# Tuning a nanobody against a Campylobacter nucleotidyltransferase domain

This site on a Campylobacter nucleotidyltransferase domain-containing protein mixes aspartates and basic side chains with aromatic and aliphatic ones, all on helices. A binder has to cover the greasy parts without stranding a charge away from water or a partner. The structures and binding effects here all come from prediction, not measurement.

Target: MATKNEILTLLKTIKQDYQNFGLSKIGLIGSYAKGTYKENSDIDIIFDVTDELDELSKSDDKCALAYLDMMCDIKNRVELKFNKSVDVVDTGGLQPLRVRELFVKDAIYA

Starting nanobody: QVQLQESGGGLVQPGGSLRLSCAASGFTVSDYSMGWFRQAPGKEREFVAASALGGRFTNYADSVKGRFTISTDNAKNTVYLQMNSLNSGDTAVYYCAAVNRPGFLGPGAELYDYWGQGTQVTVSS

This is the structural model for those sequences.
């Protein structure tokens, strides 16, 4: 059974694995962040990347594919570890800024 | 046909250095994610290092950071593992691994589809 702290420990490891590629923030939102989760709750993960990776992923096709590989790895590692459905969202692209701020309001970052 | 062949293993004294090579055929190393793993007797295979985007980005297990360096020579289609400051804990069979995706830096052996036969590294006690 997954707990908030167990998930955050794995997210910290994922951040370390990808930080040199440009993974700058990763965390929880939703029921796990709020402590209201149930046995059937999905795990909701958010992340942000450096400006450099964001720019490279828009201008270089191989870097864009590598960015997607990172997202897949985040999703798959958490799903495999906890045997739960996982949603992963890049919050750096959310617009307008006010919507982004509301979306991440209760986030708990690793 | 994808093939990986490691070489460069051997016996070395503590504090010594070795450079492992992984010659790749059937694919271009710069298009793949490449990794080094190792397995000591009686232990599970463990992550050592990863290279993504043709060597542009790397990741290392904490136990080898600062001592080991993964690199690529794209002209020779070869990946290297430079191992410095070796200690008895580094004794293992070292495996080169590859997958047809450019961006994996994580430690999971399951990320990799192709594996070499391994090369033995022994650090004398």
């Amino acid at each position: 059974m997954a707990t908030k702290n167990e998930i955050l420990t794995l997210l910290k490891t994922i951040k370390q694995d990808y930080q040199n590629f440009g993974l700058s923030k990763i965390g929880l939102i939703g029921s796990y962040a709020k402590g209201t989760y149930k046995e059937n709750s999905d795990i909701d993960i958010i992340f942000d990347v450096t400006d450099e990776l964001d720019e490279l992923s828009k201008s270089d096709d191989k870097c864009a594919l590598a960015y997607l590989d990172m997202m897949c790895d985040i999703k798959n590692r958490v799903e495999l570890k906890f045997n739960k459905s996982v949603d992963v969202v890049d919050t750096g692209g959310l617009q307008p800024l006010r919507v982004r701020e509301l979306f991440v309001k209760d986030a708990i970052y690793a | 046909q994808v093939q990986l062949q490691e070489s460069g293993g051997g016996l070395v004294q503590p504090g010594g250095s070795l450079r492992l090579s992984c010659a790749a055929s059937g694919f271009t190393v710069s298009d793949y994610s490449m990794g080094w793993f190792r397995q000591a007797p009686g232990k599970e295979r463990e992550f050592v290092a990863a290279s993504a985007l043709g060597g542009r980005f790397t990741n290392y297990a904490d136990s080898v950071k600062g001592r080991f360096t993964i690199s690529t020579d794209n002209a020779k289609n070869t990946v290297y593992l430079q191992m410095n400051s070796l200690n008895s804990g580094d004794t293992a069979v070292y495996y080169c691994a590859a997958v047809n995706r450019p961006g994996f830096l994580g430690p999971g052996a399951e990320l990799y589809d192709y594996w070499g036969q391994g090369t033995q590294v022994t650090v004398s006690s």

Numbering is sequential along each chain, not an antibody scheme. Each round changes the parent, meaning the best nanobody so far, which is initially the starting one.

## Round 1: R101N and G106K

In the nanobody's CDR3, R101 forms a salt bridge with target D69, and the G106 backbone hydrogen-bonds to target Y18. The double variant is predicted to engage the target far less strongly than the parent. It has no reliable pose, and either change could be responsible.

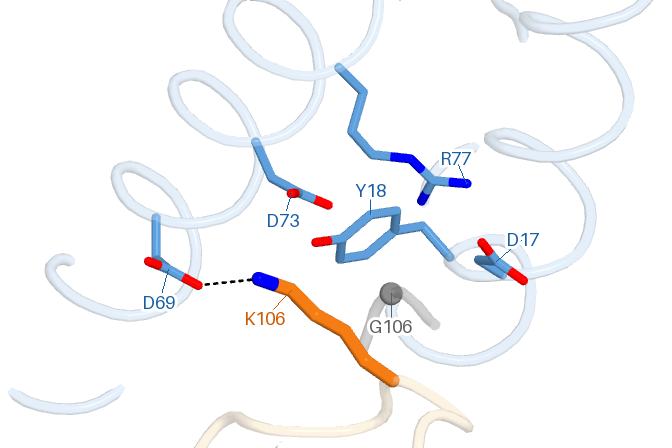
G106K near target D17, Y18 and R77, with the old side chain gray, the new one orange and target residues blue. Only one of the repeated predictions is pictured each time, with dashes for its possible hydrogen bonds; the discussion ignores those that don't recur across predictions.

## Round 2: G106L

This change alone replaces the glycine that bonds to target Y18. If it goes ahead, the parent is expected to be much the better binder. No convincing complex emerges, perhaps because the loop needs glycine's flexibility or lacks room for a side chain.

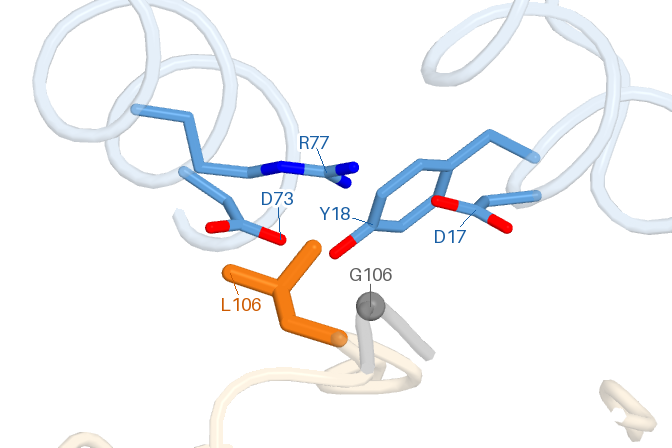
G106L laid onto the parent's pose, near target Y18 and R77.

## Round 3: R101Y

Tyrosine replaces the arginine that pairs with target D69. According to the prediction, this variant binds far worse than the parent. Its placement is uncertain, but a rigid ring may struggle to offer D69 a well-aimed polar partner.

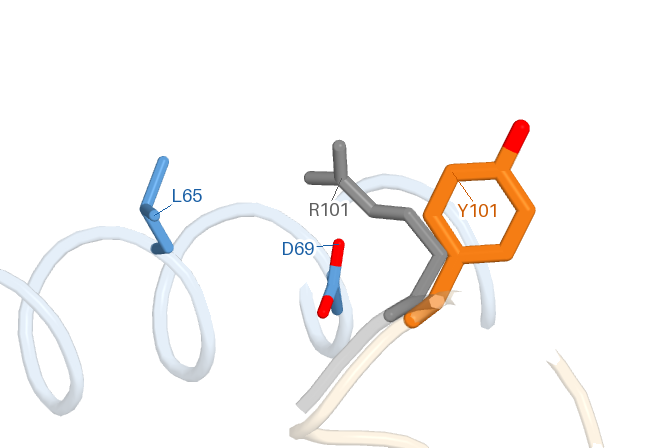
R101Y beside target L65 and D69.

## Round 4: G103K

G103, in CDR3, hydrogen-bonds to target D69 through its backbone. The lysine variant engages the target much more weakly than the parent in the model, with no dependable pose. Lysine's charge suits an aspartate, so crowding or backbone strain seems the likelier problem.

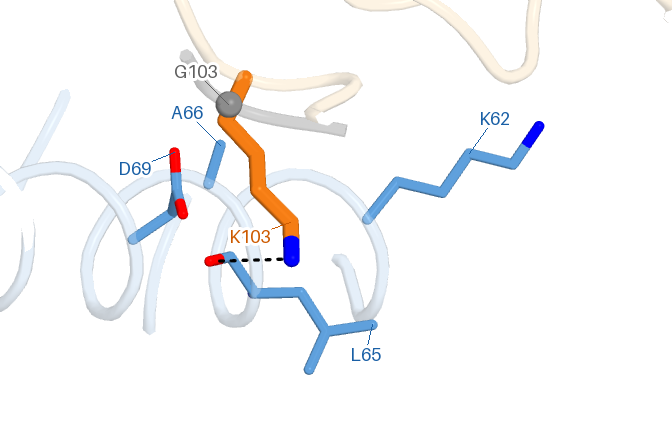
G103K near target K62, L65, A66 and D69.

## Round 5: R101Y and P102D

R101 pairs with target D69, while its neighbor P102 rests against target K62, L65 and A66. With both changed, the parent is predicted to remain by far the stronger binder. The variant has no settled placement. R101Y does that alone, so we learn little about P102D.

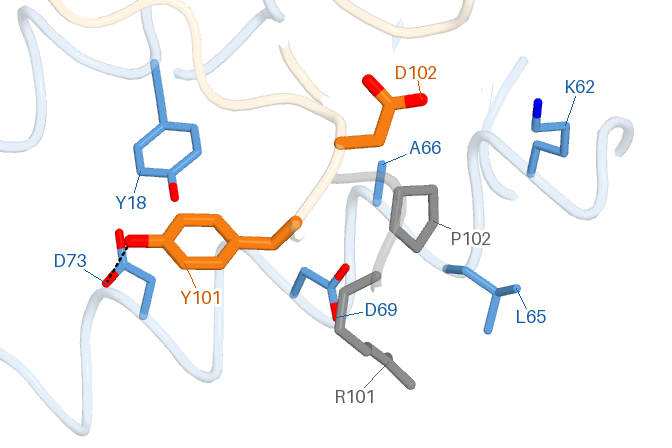
P102D and R101Y near target K62, L65, A66 and D69.

## Round 6: F57E

F57, in CDR2, lies against target N20 and F21. The prediction has the glutamate variant binding far worse than the parent. No trustworthy pose results, plausibly because a carboxylate is costly to bury against F21's ring.

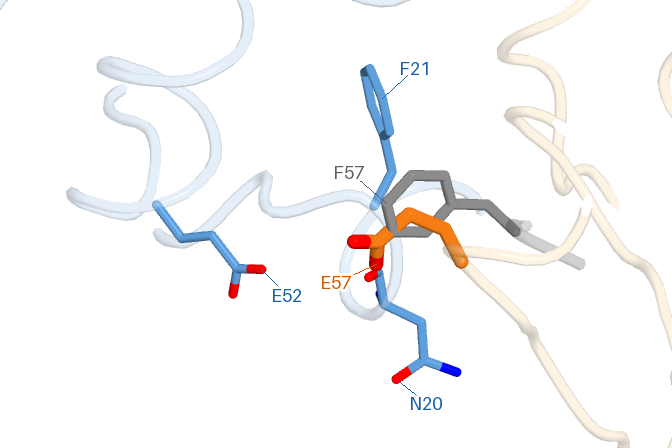
F57E near target N20, F21 and E52.

## Round 7: N59Y and G106D

N59, in CDR2, hydrogen-bonds to target D17, and G106 bonds to target Y18. This variant is modelled as engaging far less strongly than the parent, and its position is unresolved. Every variant lacking G106 has fared this way, so N59Y cannot be judged separately.

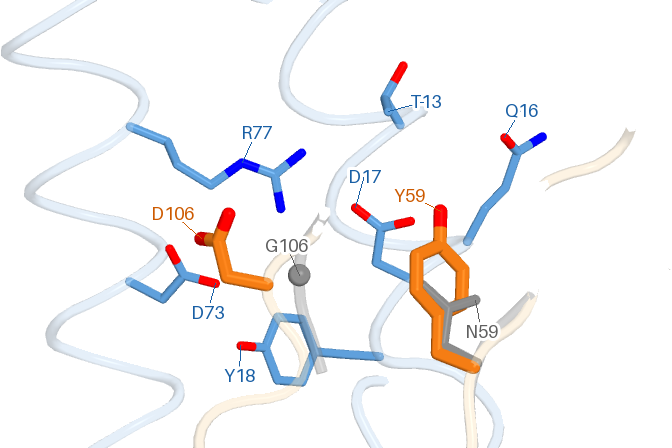
G106D and N59Y laid onto the parent's pose, near target Q16, D17 and Y18.

## Round 8: R56W and L105W

R56, in CDR2, only grazes target E52 and L56. L105, in CDR3, leans on target Y18 and bonds to it through the backbone. With both tryptophans in, the parent is expected to bind much better. The variant cannot be placed reliably. Bulk at the more engaged position 105 is a suspect, but neither change is isolated.

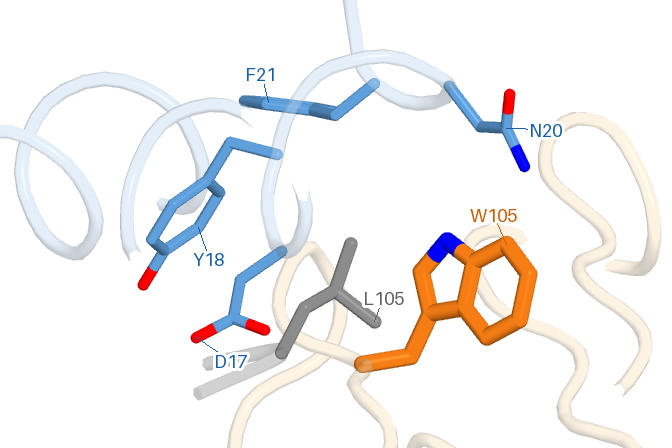
L105W near target D17, Y18, N20 and F21.

## Round 9: A109P and L111I

In CDR3, A109 has no lasting target contact, while L111 touches target D73. According to the prediction, the variant binds better than the parent, and it becomes the new parent. Neither new residue touches the target consistently, so contacts don't explain the gain. Proline may steady the loop, but the changes share the credit.

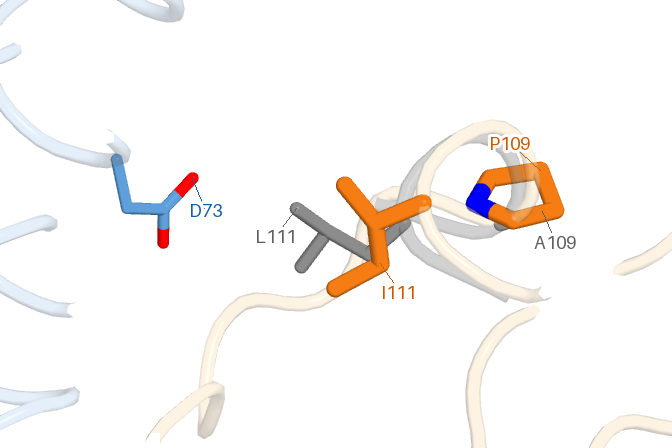
L111I and A109P, with target D73.

## Round 10: L53A

The nanobody's L53, in CDR2, sits against target K62 and A66. The alanine variant is predicted to engage far less strongly than the parent. A53 just brushes K62, although nanobody L105 gains contact with target F21. Leucine probably provides nonpolar coverage that a methyl group cannot.

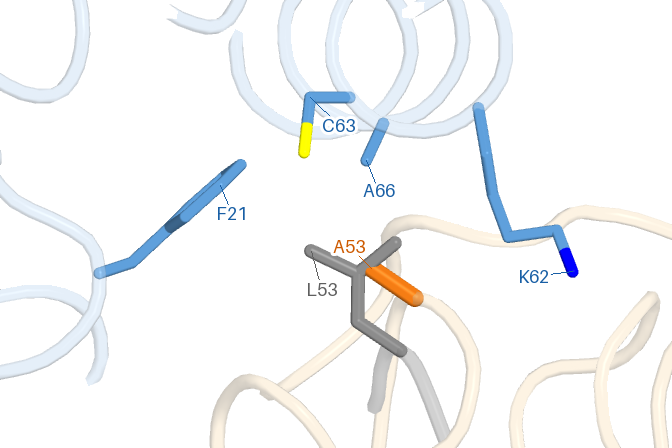
L53A facing target F21, K62, C63 and A66.

## Round 11: F57W

Tryptophan replaces the ring lying on target N20 and F21. If this goes ahead, the parent is expected to be roughly matched, so it stays. W57 hydrogen-bonds to the target's N20 backbone and packs against the target's F21 and L53. Nanobody R56 and L105 gain packing, but the nanobody's own L53 loses target A66, so the effects may cancel.

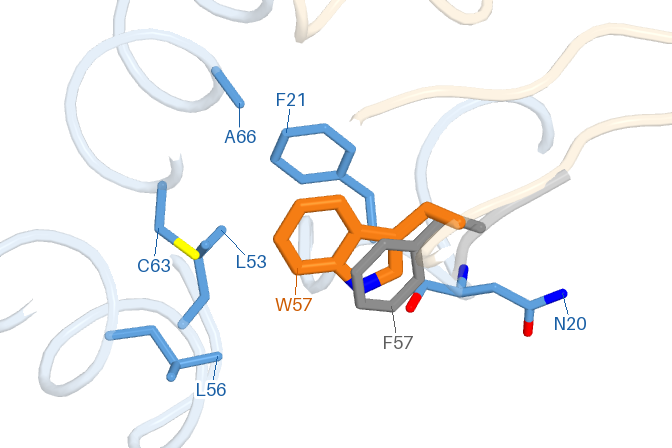
F57W among target N20, F21, L53 and L56.

## Round 12: R101S

R101 still packs against target D69 and forms a salt bridge with it. According to the prediction, the serine variant binds about as well as the parent, which is kept. S101 hydrogen-bonds to D69, suggesting that in this pose a well-placed donor can stand in for the charge.

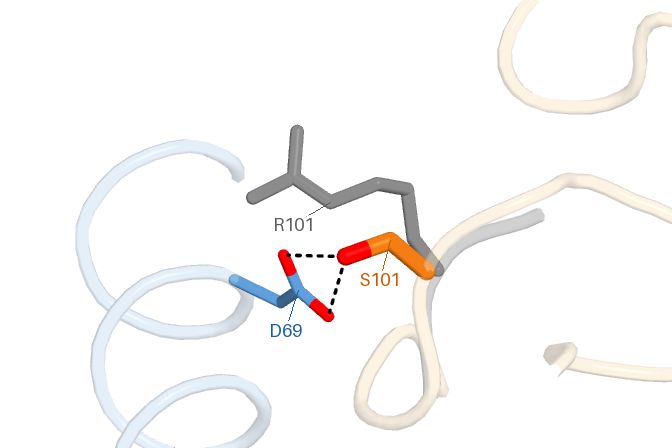
R101S beside target D69.

## Round 13: L53D

Aspartate replaces the leucine covering target K62 and A66. The variant's computed binding is far weaker than the parent's, and no credible pose appears. Despite the nearby lysine, this spot seems to need nonpolar bulk, as alanine also suggests.

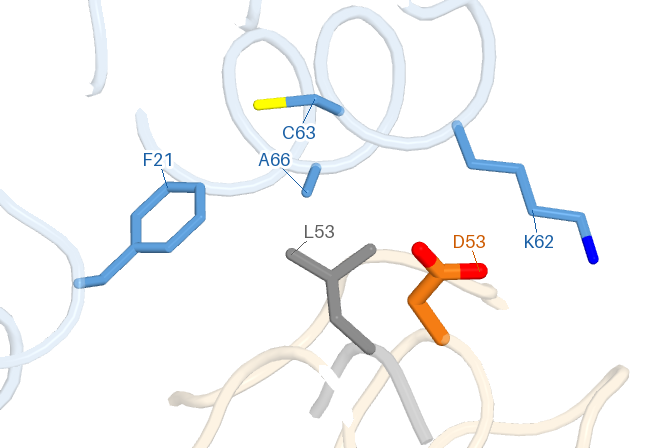
L53D near target F21, K62, C63 and A66.

## Round 14: F104Y

F104, in CDR3, packs against target D73. With tyrosine here, the parent is predicted to be outperformed, and the variant takes over.

The nanobody shifts, and Y104 lies against target D17 and Y18, hydrogen-bonding to D17. Nanobody S30 gains a hydrogen bond to target K62, and R56 a salt bridge to target D60. Nanobody F57 trades target N20 for L56, while N59 lets go of D17. The added hydroxyl plausibly favors this arrangement, so the gain may be spread across the interface.

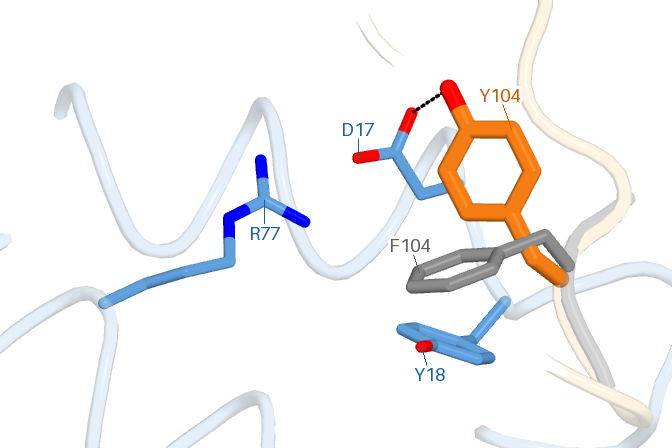
F104Y near target D17, Y18 and R77, with the old binder laid onto the new pose.

## Round 15: R101G

R101 now forms salt bridges with both target D69 and D73. The prediction has the glycine variant binding far worse than the parent. G101 hardly reaches D69, and the pose shifts again: nanobody N59 returns to target D17, F57 returns to target N20, and R56 loses target D60. Unlike serine, glycine offers no side-chain donor, and it may loosen the loop, though serine was tried in the earlier pose.

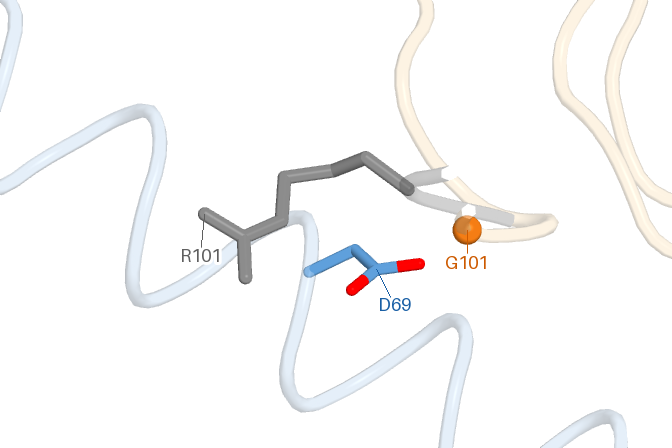
R101G with target D69, the old binder laid onto the new pose.

## Round 16: L105K

L105 now packs against target N20 and F21, with a backbone-to-backbone hydrogen bond to target D17. The lysine variant is predicted to engage much less strongly than the parent and has no well-defined pose. Burying a charge beside F21 is a likely cost.

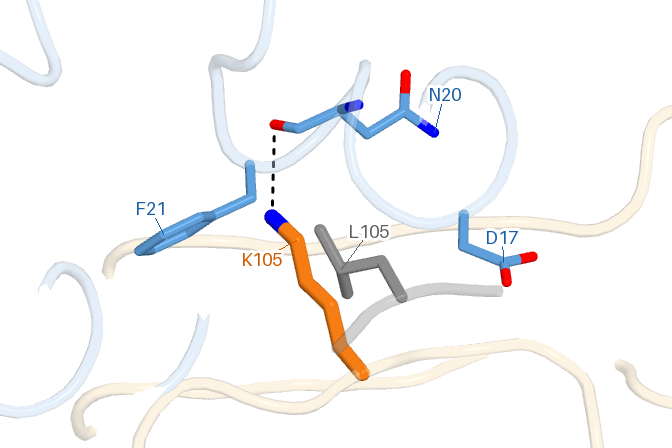
L105K near target D17, N20 and F21.

## Round 17: I111G

I111 makes no persistent contact with the target. With glycine here, the parent is expected to be outperformed, so the change is kept. G111 makes no steady contact either, though nanobody F57 gains packing on target C63. The benefit may come indirectly through loop shape, but the contacts don't establish that.

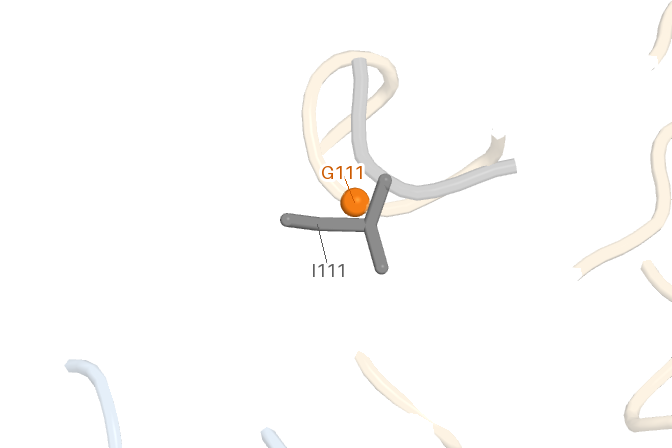
I111G, with no target residue close enough to draw.

## The resulting design

The best design carries F104Y, A109P and L111G (by way of isoleucine). It is predicted to bind far better than the start, with a confidently modelled interface.

Final nanobody: QVQLQESGGGLVQPGGSLRLSCAASGFTVSDYSMGWFRQAPGKEREFVAASALGGRFTNYADSVKGRFTISTDNAKNTVYLQMNSLNSGDTAVYYCAAVNRPGYLGPGPEGYDYWGQGTQVTVSS

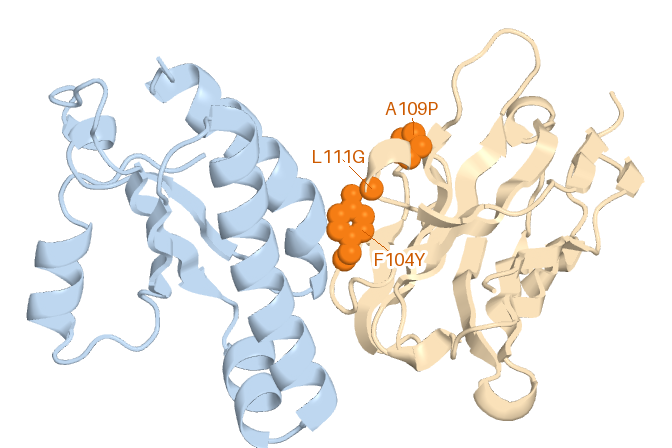
The whole final complex, with the target pale blue, the binder pale orange and side chains that differ from the start as orange spheres.

## What this target wants

The predictions favor nonpolar coverage of target F21, L56, C63 and A66. On the nanobody, that means leucine at 53 and 105 and an aromatic ring at 57. Avoid charge at all three, and avoid shrinking 53 to alanine.

The target's aspartates favor well-placed donors. Nanobody Y104 and the backbones of L105 and G106 bond to target D17, while R101 pairs with target D69 and D73. Serine at 101 suffices in the earlier pose, but tyrosine and glycine fare poorly where tried. Nanobody D31 pairs with target K62 and P102 packs on target A66 and D69, though neither is tested alone.

Finally, the predictions favor keeping the nanobody's glycines at 103 and 106, and tuning the loop at 109 and 111, where proline and glycine serve in the best design without any steady target contact.